# Designing a nanobody against ribosomal protein uS17

The target was small ribosomal subunit protein uS17: MTRNIGLKVKEPKRECEDKNCPFHGELAIRGKLFDGKVTGSKAKQTITLQKDAPVYFNKFKRYARGKSSIHAHVPGCIDVESGDNVLTAECRPISKSVSYVVVEVRS

The starting nanobody, numbered sequentially along its chain: EVQLVESGGGLVQPGGSLTLSCAASGFTLSRYSMAWYRQAPGKKRELVAYISSSGFTAYMKSVKGRFTISRDNAKNSVYLQMNSLRAEDTAVYYCAAVEIDSDDEYWGQGTLVTVSS

Computed backbone of the complex, before any changes:
Amino acid sequence: MTRNIGLKVKEPKRECEDKNCPFHGELAIRGKLFDGKVTGSKAKQTITLQKDAPVYFNKFKRYARGKSSIHAHVPGCIDVESGDNVLTAECRPISKSVSYVVVEVRS
Amino acid sequence: EVQLVESGGGLVQPGGSLTLSCAASGFTLSRYSMAWYRQAPGKKRELVAYISSSGFTAYMKSVKGRFTISRDNAKNSVYLQMNSLRAEDTAVYYCAAVEIDSDDEYWGQGTLVTVSS
Repeated sequence: MTRNIGLKVKEPKRECEDKNCPFHGELAIRGKLFDGKVTGSKAKQTITLQKDAPVYFNKFKRYARGKSSIHAHVPGCIDVESGDNVLTAECRPISKSVSYVVVEVRS
Repeated sequence: EVQLVESGGGLVQPGGSLTLSCAASGFTLSRYSMAWYRQAPGKKRELVAYISSSGFTAYMKSVKGRFTISRDNAKNSVYLQMNSLRAEDTAVYYCAAVEIDSDDEYWGQGTLVTVSS
């Protein structure tokens, strides 16, 4: 029932019927990963996560500290809370702003 | 000048080991998520291992327990320890600094690993 997604992750303990689940649905993941801390929820099964990232200032040819954030889909088999650290993987766009899916929660 | 330079590739027998190194110059590696990718002839490039700026790691299942990614921020370098090598590990290995919000992806030129008797 649970599909091999190619990544070594802790597989979810329960099954789901979410078609956008990489483990139990039809969603294929790609090779780009993003890990970050969950800061909020945008919509049903959509979270926002952030991490620090360099910001390049072309005008000054310098790097400064900044934050990167993305919206990611949460499969029905994975529970996520604000403050959790998660790993996401790139997938085809689920919506205009959602092209990553949660594959593992690390707290 | 921004540069990633891979080294450590070569010819190795099945069951053997190699350590790949990737040294960065012109930017501070510690602020980036880093990854090793590989591409065999006629195949798509695939993720092998990932390490975040905070040290969080992820691996493909096919390298589970055989490969280890690590970083040494003081040396501005990332490493891939490859053990128990198999013929299917034969590929050009690329080091990359990978970020979501930037067009600034940095890639090395690749180092060839050949696993053959």

All structures and binding outcomes here were predicted from models, and none was measured.

## The CDR3 and CDR1 loops

The first step was Glu99Ala + Ile100Phe in the binder's CDR3. Glu99 had grazed target Ser68, while Ile100 lay against target Phe34, Ile70 and Tyr100. Computed binding went up, and this design became the reference, the one to build on and compare against.

Phe100 nestled among target Phe34, Lys51, Ser68, Ser69 and Ile70, and Ala99 just reached Phe34. Binder Ser52 gained a hydrogen bond to target Asp35, while binder Glu105 lost its salt bridge to target Lys32. The ring probably filled the site better, although either mutation could have contributed.

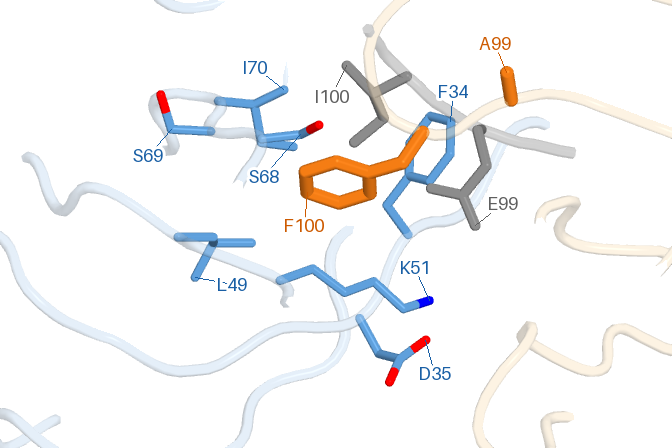
Glu99Ala + Ile100Phe, with old side chains in gray, new ones in orange, and target residues including Phe34, Lys51 and Ile70 in blue. Throughout, dashed lines are the polar contacts of just the one model drawn; the description keeps to bonds found in a majority of the models.

Next, Thr28Met replaced a CDR1 threonine that brushed target Tyr63. Computed binding held level, and the mutation was left behind. Methionine found no lasting partner, suggesting that this position lay at the margin of the interface.

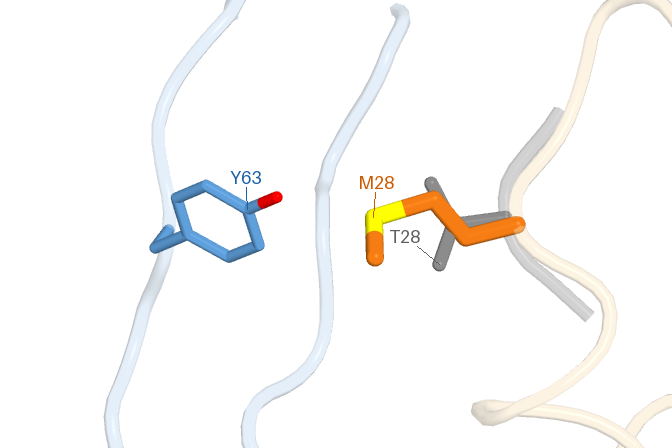
Thr28Met beside target Tyr63.

Arg31Ile changed a CDR1 arginine in light contact with target Pro54 and Tyr63. Computed binding went up sharply, making this the new reference.

Ile31 settled against Pro54. Elsewhere, binder Met60 met target Gly6 and Leu7 and the Glu105 salt bridge returned, though some hydrogen bonding to target Asp35 was lost. Isoleucine suits proline's nonpolar ring, but the starting model had also placed Arg31 near target Arg65, so relief from like-charge repulsion was another plausible cause.

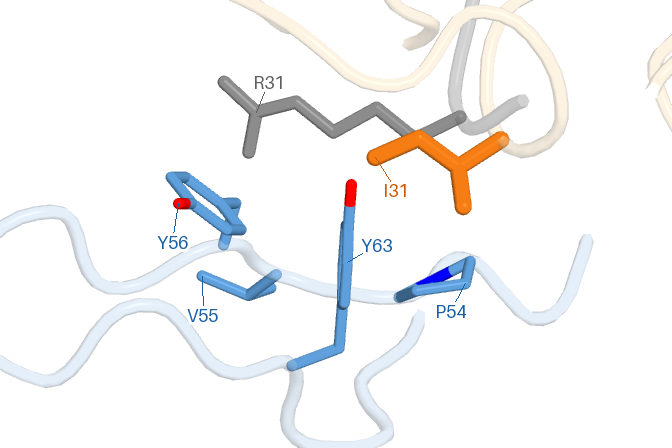
Arg31Ile with target Pro54, Val55, Tyr56 and Tyr63.

## The CDR2 face and neighboring loops

Tyr50Gly + Asp101Asn altered both CDR2 and CDR3. Tyr50 had rested on target Leu33 and Asp35 and hydrogen-bonded to the latter, whereas Asp101 only skimmed target Ser68. Computed binding went down steeply, and the reference stood. The binder could no longer be placed reliably, leaving no new contacts to read. Losing tyrosine's ring and hydroxyl seemed the likelier cause.

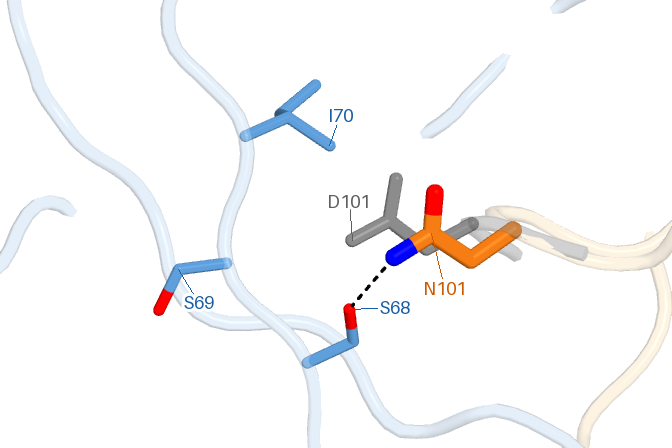
Asp101Asn near target Ser68, Ser69 and Ile70.

The next step was Phe56Ile + Val98Trp + Ala99Glu. Phe56 had covered target Asp35, Leu87 and Arg106, Val98 had grazed target Lys32, and Ala99 had no regular partner. With this trio, computed binding went down, and it was dropped.

Ile56 retained only Asp35, and Glu99 made no lasting contact. Trp98 leaned on Lys32 and hydrogen-bonded to the backbone of target Leu33, but the binder's framework lost packing around target Gly6 and Leu7. The losses may have outweighed what tryptophan added.

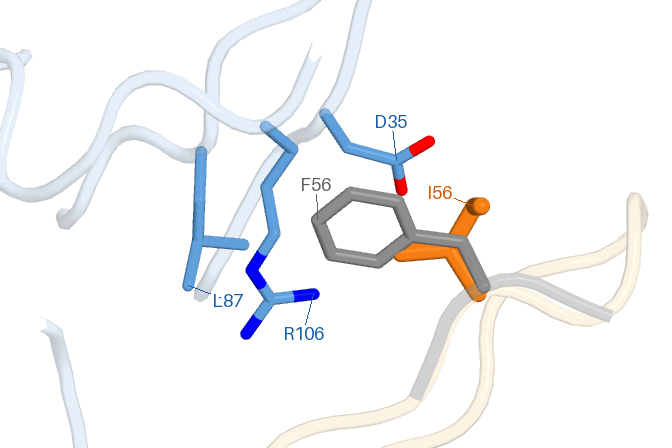
Phe56Ile with target Asp35, Leu87 and Arg106.

Tyr50Met + Phe56Asn + Asp101Val replaced both binder rings beside target Asp35, along with the aspartate near target Ser68. Computed binding went far down, and nothing was kept. The model gave no trustworthy arrangement of the complex, perhaps because CDR2 had lost so much aromatic surface.

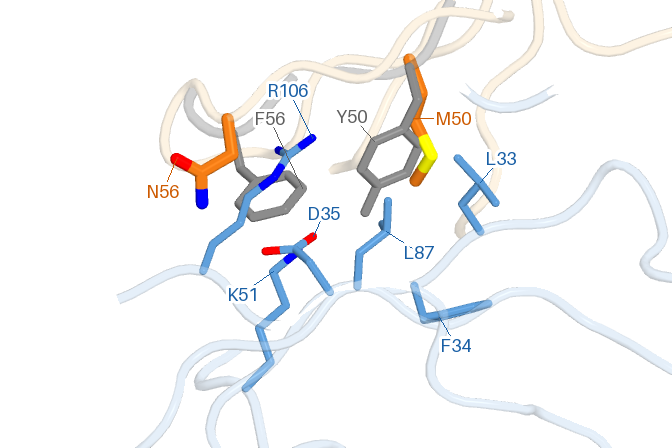
Tyr50Met + Phe56Asn laid onto the earlier design's pose, with target Leu33, Asp35, Leu87 and Arg106.

Ser52Met + Phe56Asp changed a serine lightly touching target Asp35 and Lys51, plus the ring over target Asp35, Leu87 and Arg106. The pair sent computed binding sharply down and was discarded. No dependable pose emerged, but added bulk and a negative charge near Asp35 were both plausible liabilities.

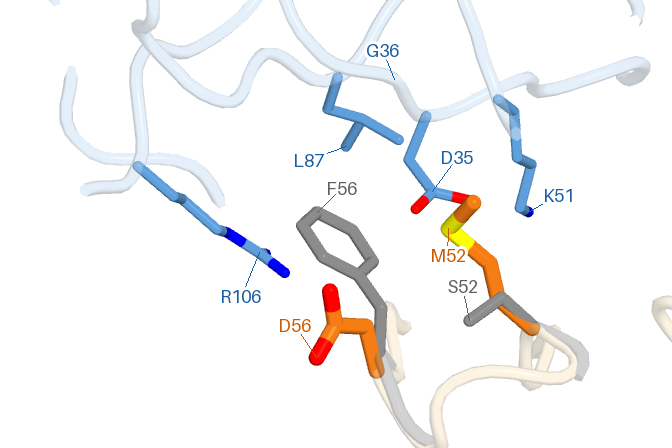
Ser52Met + Phe56Asp laid onto the earlier design's pose, near target Asp35, Lys51 and Arg106.

In Ile31Tyr + Phe56Arg + Ala99His, the outgoing residues were the isoleucine on target Pro54, the ring beside target Arg106 and an alanine without a steady partner. Computed binding went down heavily, so the reference stayed. The binder's placement was uncertain. Arginine near Arg106 might have been repelled, but the mutations could not be judged separately.

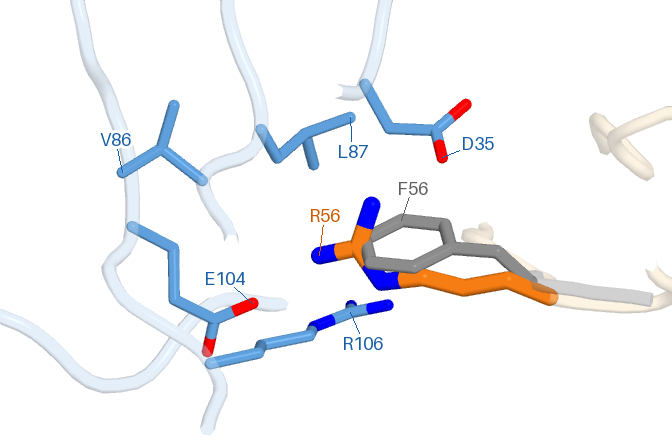
Phe56Arg laid onto the earlier design's pose, with target Asp35, Leu87, Glu104 and Arg106.

Asp101Asn was then tried alone, at the CDR3 position skimming target Ser68. Computed binding hardly moved, and the mutation was not adopted. Asn101 formed a hydrogen bond to the backbone of target Ser69, to no evident benefit. This pointed to Tyr50Gly as the damaging half of the earlier pair.

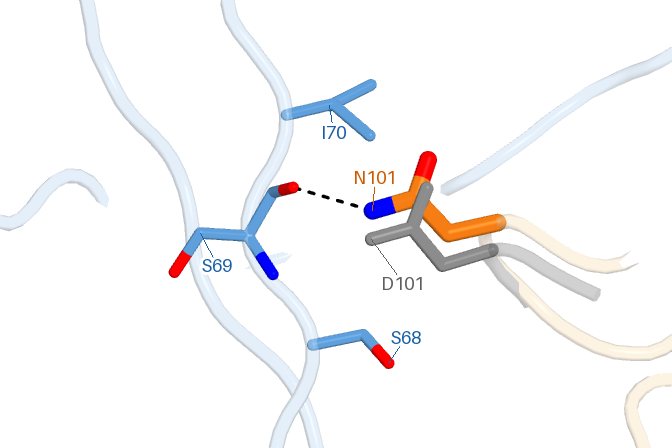
Asp101Asn alongside target Ser68, Ser69 and Ile70.

Tyr50His + Tyr59Trp + Ala99Asp followed. Tyr50 had engaged target Leu33 and Asp35, Tyr59 shared a backbone hydrogen bond with target Lys8, and Ala99 had no stable contact. Computed binding went down a long way, and the set was rejected. As with the other replacements of Tyr50, no convincing complex formed, suggesting that histidine could not stand in for tyrosine, though its companions may also have hurt.

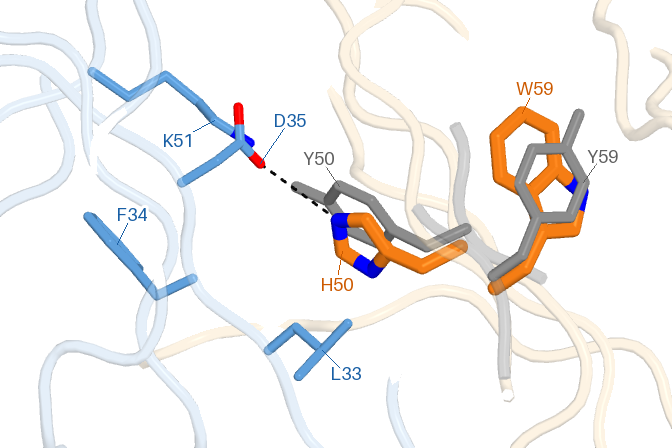
Tyr50His + Tyr59Trp with target Leu33, Phe34, Asp35 and Lys51.

Ser52Val + Phe56Tyr revisited the binder's serine and phenylalanine next to target Asp35. Modest as the changes looked, computed binding went down drastically, and neither was retained. Without a reliable pose the cause stayed unclear, but branched, nonpolar valine may have fitted poorly beside the aspartate.

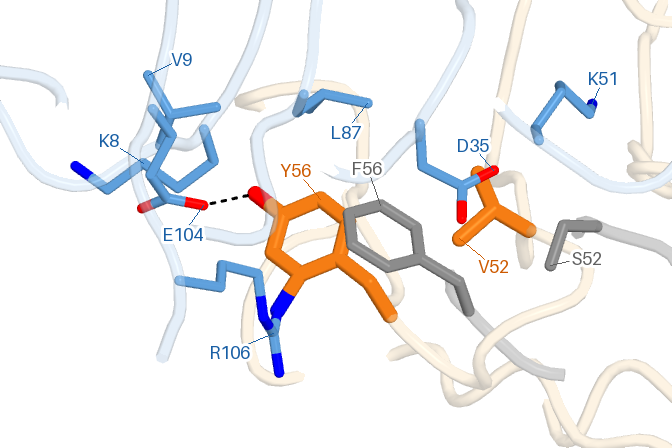
Ser52Val + Phe56Tyr near target Asp35, Lys51, Leu87 and Arg106.

Tyr59Ala trimmed the residue whose backbone paired with target Lys8. Computed binding went down, so tyrosine stayed. The backbone hydrogen bond survived, and the contacts did not explain the result. The ring may have supported the binder's own structure.

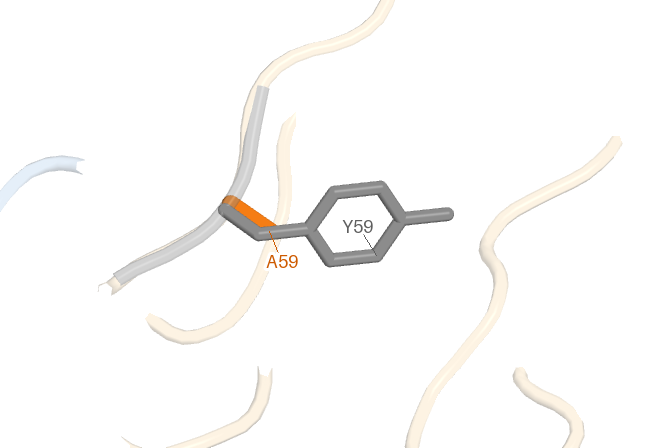
Tyr59Ala, with no target residue close enough to be drawn.

## Around the target's Lys32 and Phe34

Thr28Pro + Val98Phe + Asp101Gly changed loosely engaged residues: Thr28 had no steady partner, Val98 grazed target Lys32, and Asp101 brushed target Ser68. Up went computed binding, and all three mutations entered the reference.

Phe98 lay against target Lys32 and Phe34, Gly101 lightly touched target Phe34 and Ser68 through Ile70, and Pro28 remained unengaged. Binder Ser33 and Tyr50 also closed onto Phe34, and Tyr50 regained a hydrogen bond to the backbone of target Asp35. Ser33 gave up its hydrogen bond to target Lys51, and binder Glu105 its salt bridge. Tighter packing around Phe34 probably outweighed those losses, though no single mutation could be credited.

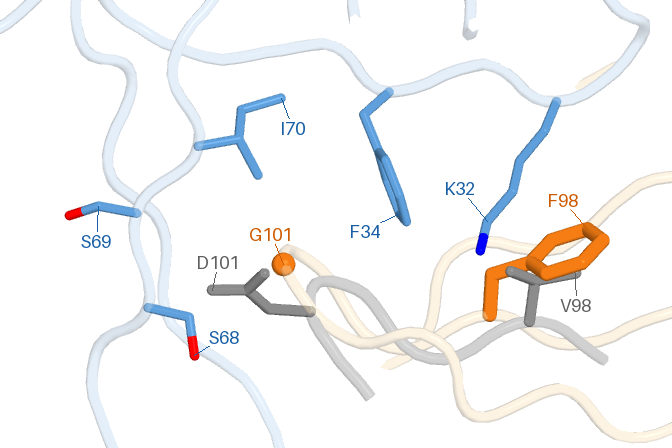
Val98Phe + Asp101Gly with target Lys32, Phe34, Ser68, Ser69 and Ile70.

Then came Ile31Asp + Phe98Asp + Phe100Ile. Ile31 had sat on target Pro54 and Phe98 on target Lys32 and Phe34, while Phe100 spanned target Phe34, Leu49 through Lys51 and Ser68 through Ile70. Computed binding went down by a wide margin, and the reference held.

Asp31 still touched Pro54, Asp98 formed a salt bridge with Lys32, and Ile100 covered a smaller patch while hydrogen-bonding through its backbone to Ser68. Binder Ser33 and Tyr50 left Phe34, and Ser52 lost its bond to target Asp35. The new polar contacts apparently could not replace the aromatic packing.

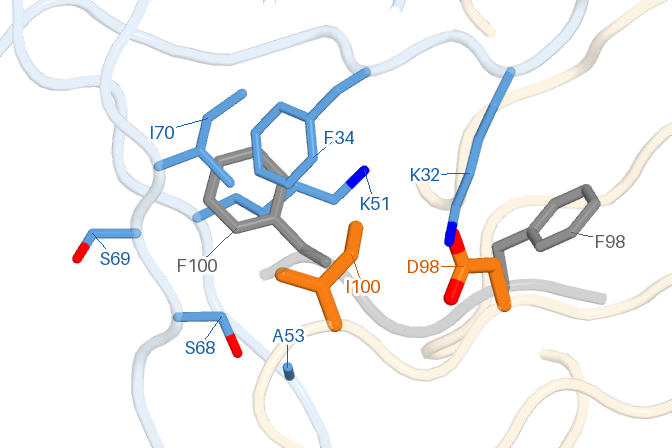
Phe98Asp + Phe100Ile among target Lys32, Phe34, Lys51 and Ser68.

Tyr59Leu + Phe98Asp + Ala99Ile changed the backbone partner of target Lys8, the ring on target Lys32 and Phe34, and an alanine now resting on target Pro54. The combination brought computed binding down and was set aside.

Leu59 kept the backbone bond, and Ile99 only grazed Phe34. Asp98 retained the ring's neighbors and, along with binder Glu105, formed a salt bridge to Lys32. Charge pairing again seemed insufficient, although losing Tyr59 might alone have explained the decline.

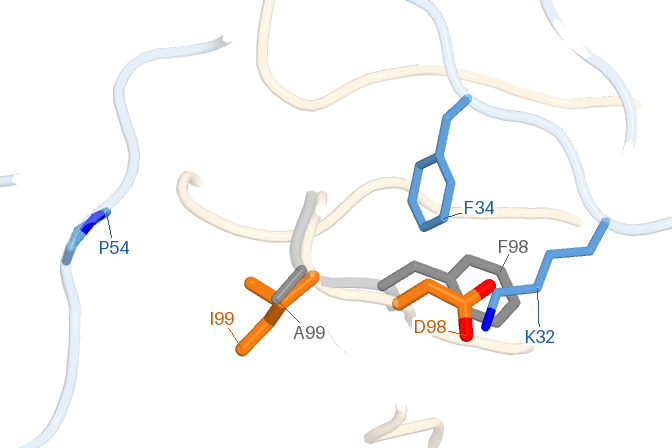
Phe98Asp + Ala99Ile with target Lys32, Phe34 and Pro54.

## Beside the target's Asp35

Ser52Phe replaced a serine that was hydrogen-bonded to target Asp35. Computed binding went down, and serine was kept. The new ring touched target Leu33, Phe34, Asp35 and Leu87, but binder Ser33 and Tyr50 came off Phe34, and Tyr50 traded its bond to the Asp35 backbone for one to Leu33. The extra bulk seemed to disturb a better arrangement, consistent with the earlier steps that enlarged this residue.

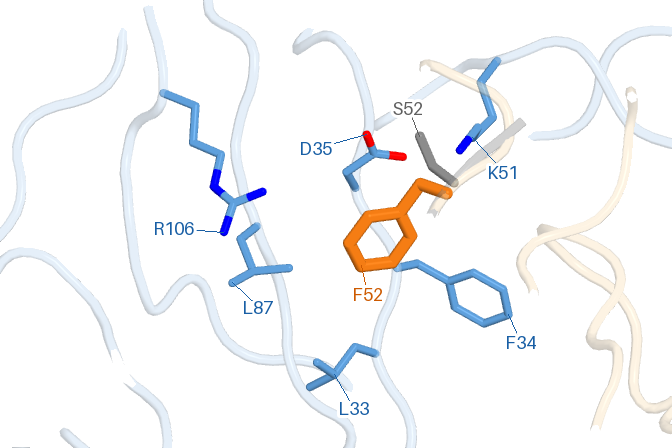
Ser52Phe among target Leu33, Phe34, Asp35 and Leu87.

Phe56Ala + Asp103Gln removed the ring over target Asp35, Leu87 and Arg106 and changed an unengaged CDR3 aspartate. Computed binding was essentially unchanged, as was the reference. Ala56 only brushed Asp35 and Arg106, and Gln103 just reached target Lys32. The ring thus appeared dispensable here, so earlier declines involving Phe56 may have reflected the particular replacements or their companion mutations.

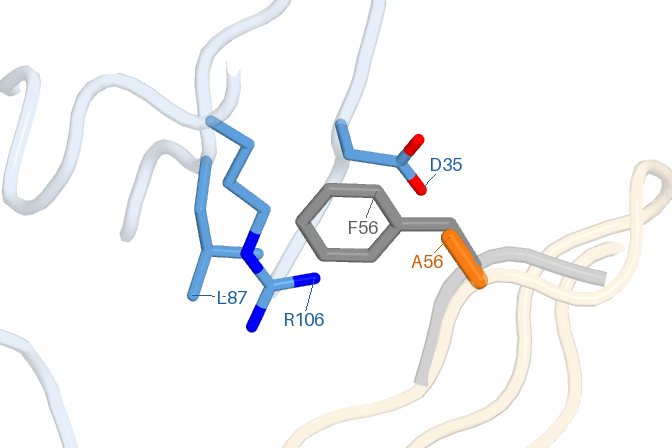
Phe56Ala beside target Asp35, Leu87 and Arg106.

## Along the strand from Lys51 to Pro54

Phe100Glu put an acid in place of the binder ring lodged among target Phe34, Lys51, Ile70 and their neighbors. Computed binding went down, and phenylalanine remained. Glu100 made a salt bridge with Lys51 but covered less of the site, and binder Ser33 lost contact with Phe34. This lone mutation suggested that filling the site mattered more than pairing with its charge.

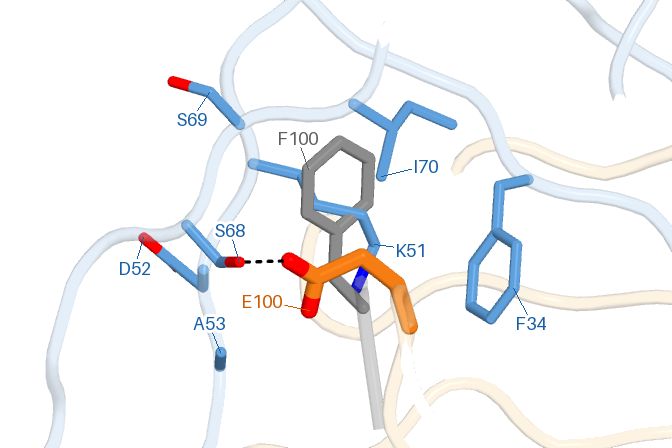
Phe100Glu with target Phe34, Lys51, Ser68 and Ile70.

Ile31Asp + Asp103Ser changed the isoleucine on target Pro54 and an aspartate with no lasting contact. Computed binding stayed about where it was, and the pair was not carried forward. Asp31 kept Pro54 and added a salt bridge to target Arg65, while Ser103 grazed target Lys32. Since an acid seemed to serve as well as isoleucine, the earlier gain at position 31 probably owed much to removing arginine.

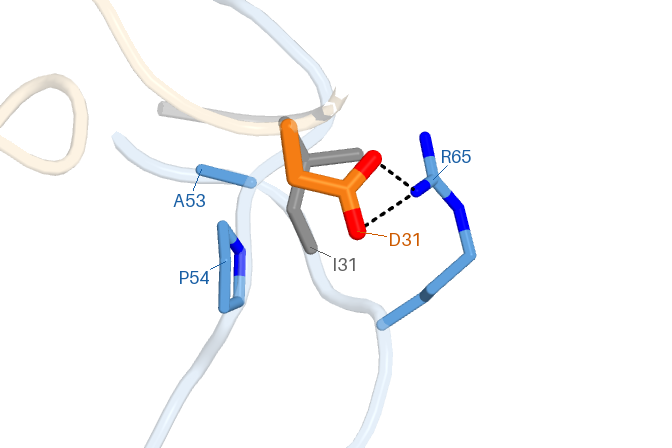
Ile31Asp near target Ala53, Pro54 and Arg65.

## The whole interface

The best design carried Thr28Pro + Arg31Ile + Val98Phe + Glu99Ala + Ile100Phe + Asp101Gly. Its interface was confidently modeled, and its computed binding was far above that of the start.

Its sequence was: EVQLVESGGGLVQPGGSLTLSCAASGFPLSIYSMAWYRQAPGKKRELVAYISSSGFTAYMKSVKGRFTISRDNAKNSVYLQMNSLRAEDTAVYYCAAFAFGSDDEYWGQGTLVTVSS

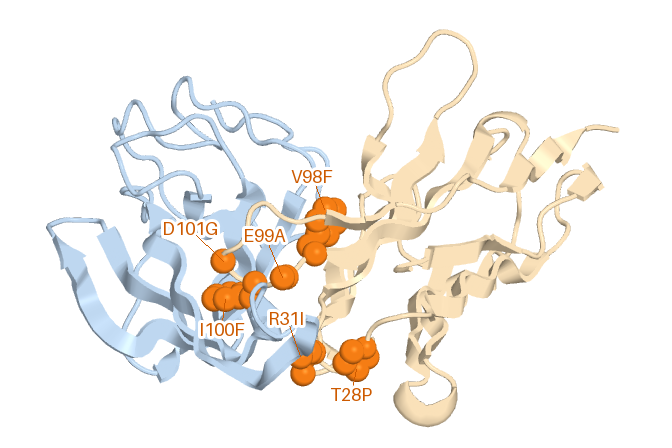
The final complex, with the target in pale blue, the binder in pale orange and side chains that differ from the start as orange spheres.

The predictions favored a binder that surrounded target Phe34 with aromatic rings. Phe100 filled the site between target Phe34, Lys51 and Ile70, Phe98 covered target Lys32 and Phe34, and Tyr50 combined packing with hydrogen bonds to target Asp35. Small residues accompanied them: a hydrogen-bonding serine at binder position 52, and alanine and glycine at 99 and 101, though those two were never tested alone.

Farther out, binder position 31 suited isoleucine against target Pro54 and appeared to accept aspartate. Tyr59 was worth keeping, beside the framework residues Met60 and Lys61 that held the target's N-terminal loop. Binder positions 28 and 103 looked tolerant, and 56 accepted alanine.

The predictions argued against arginine at binder position 31, larger side chains at 52, replacing Tyr50 or Tyr59, and trading the CDR3 rings for acids, even when those acids formed salt bridges with the target's lysines.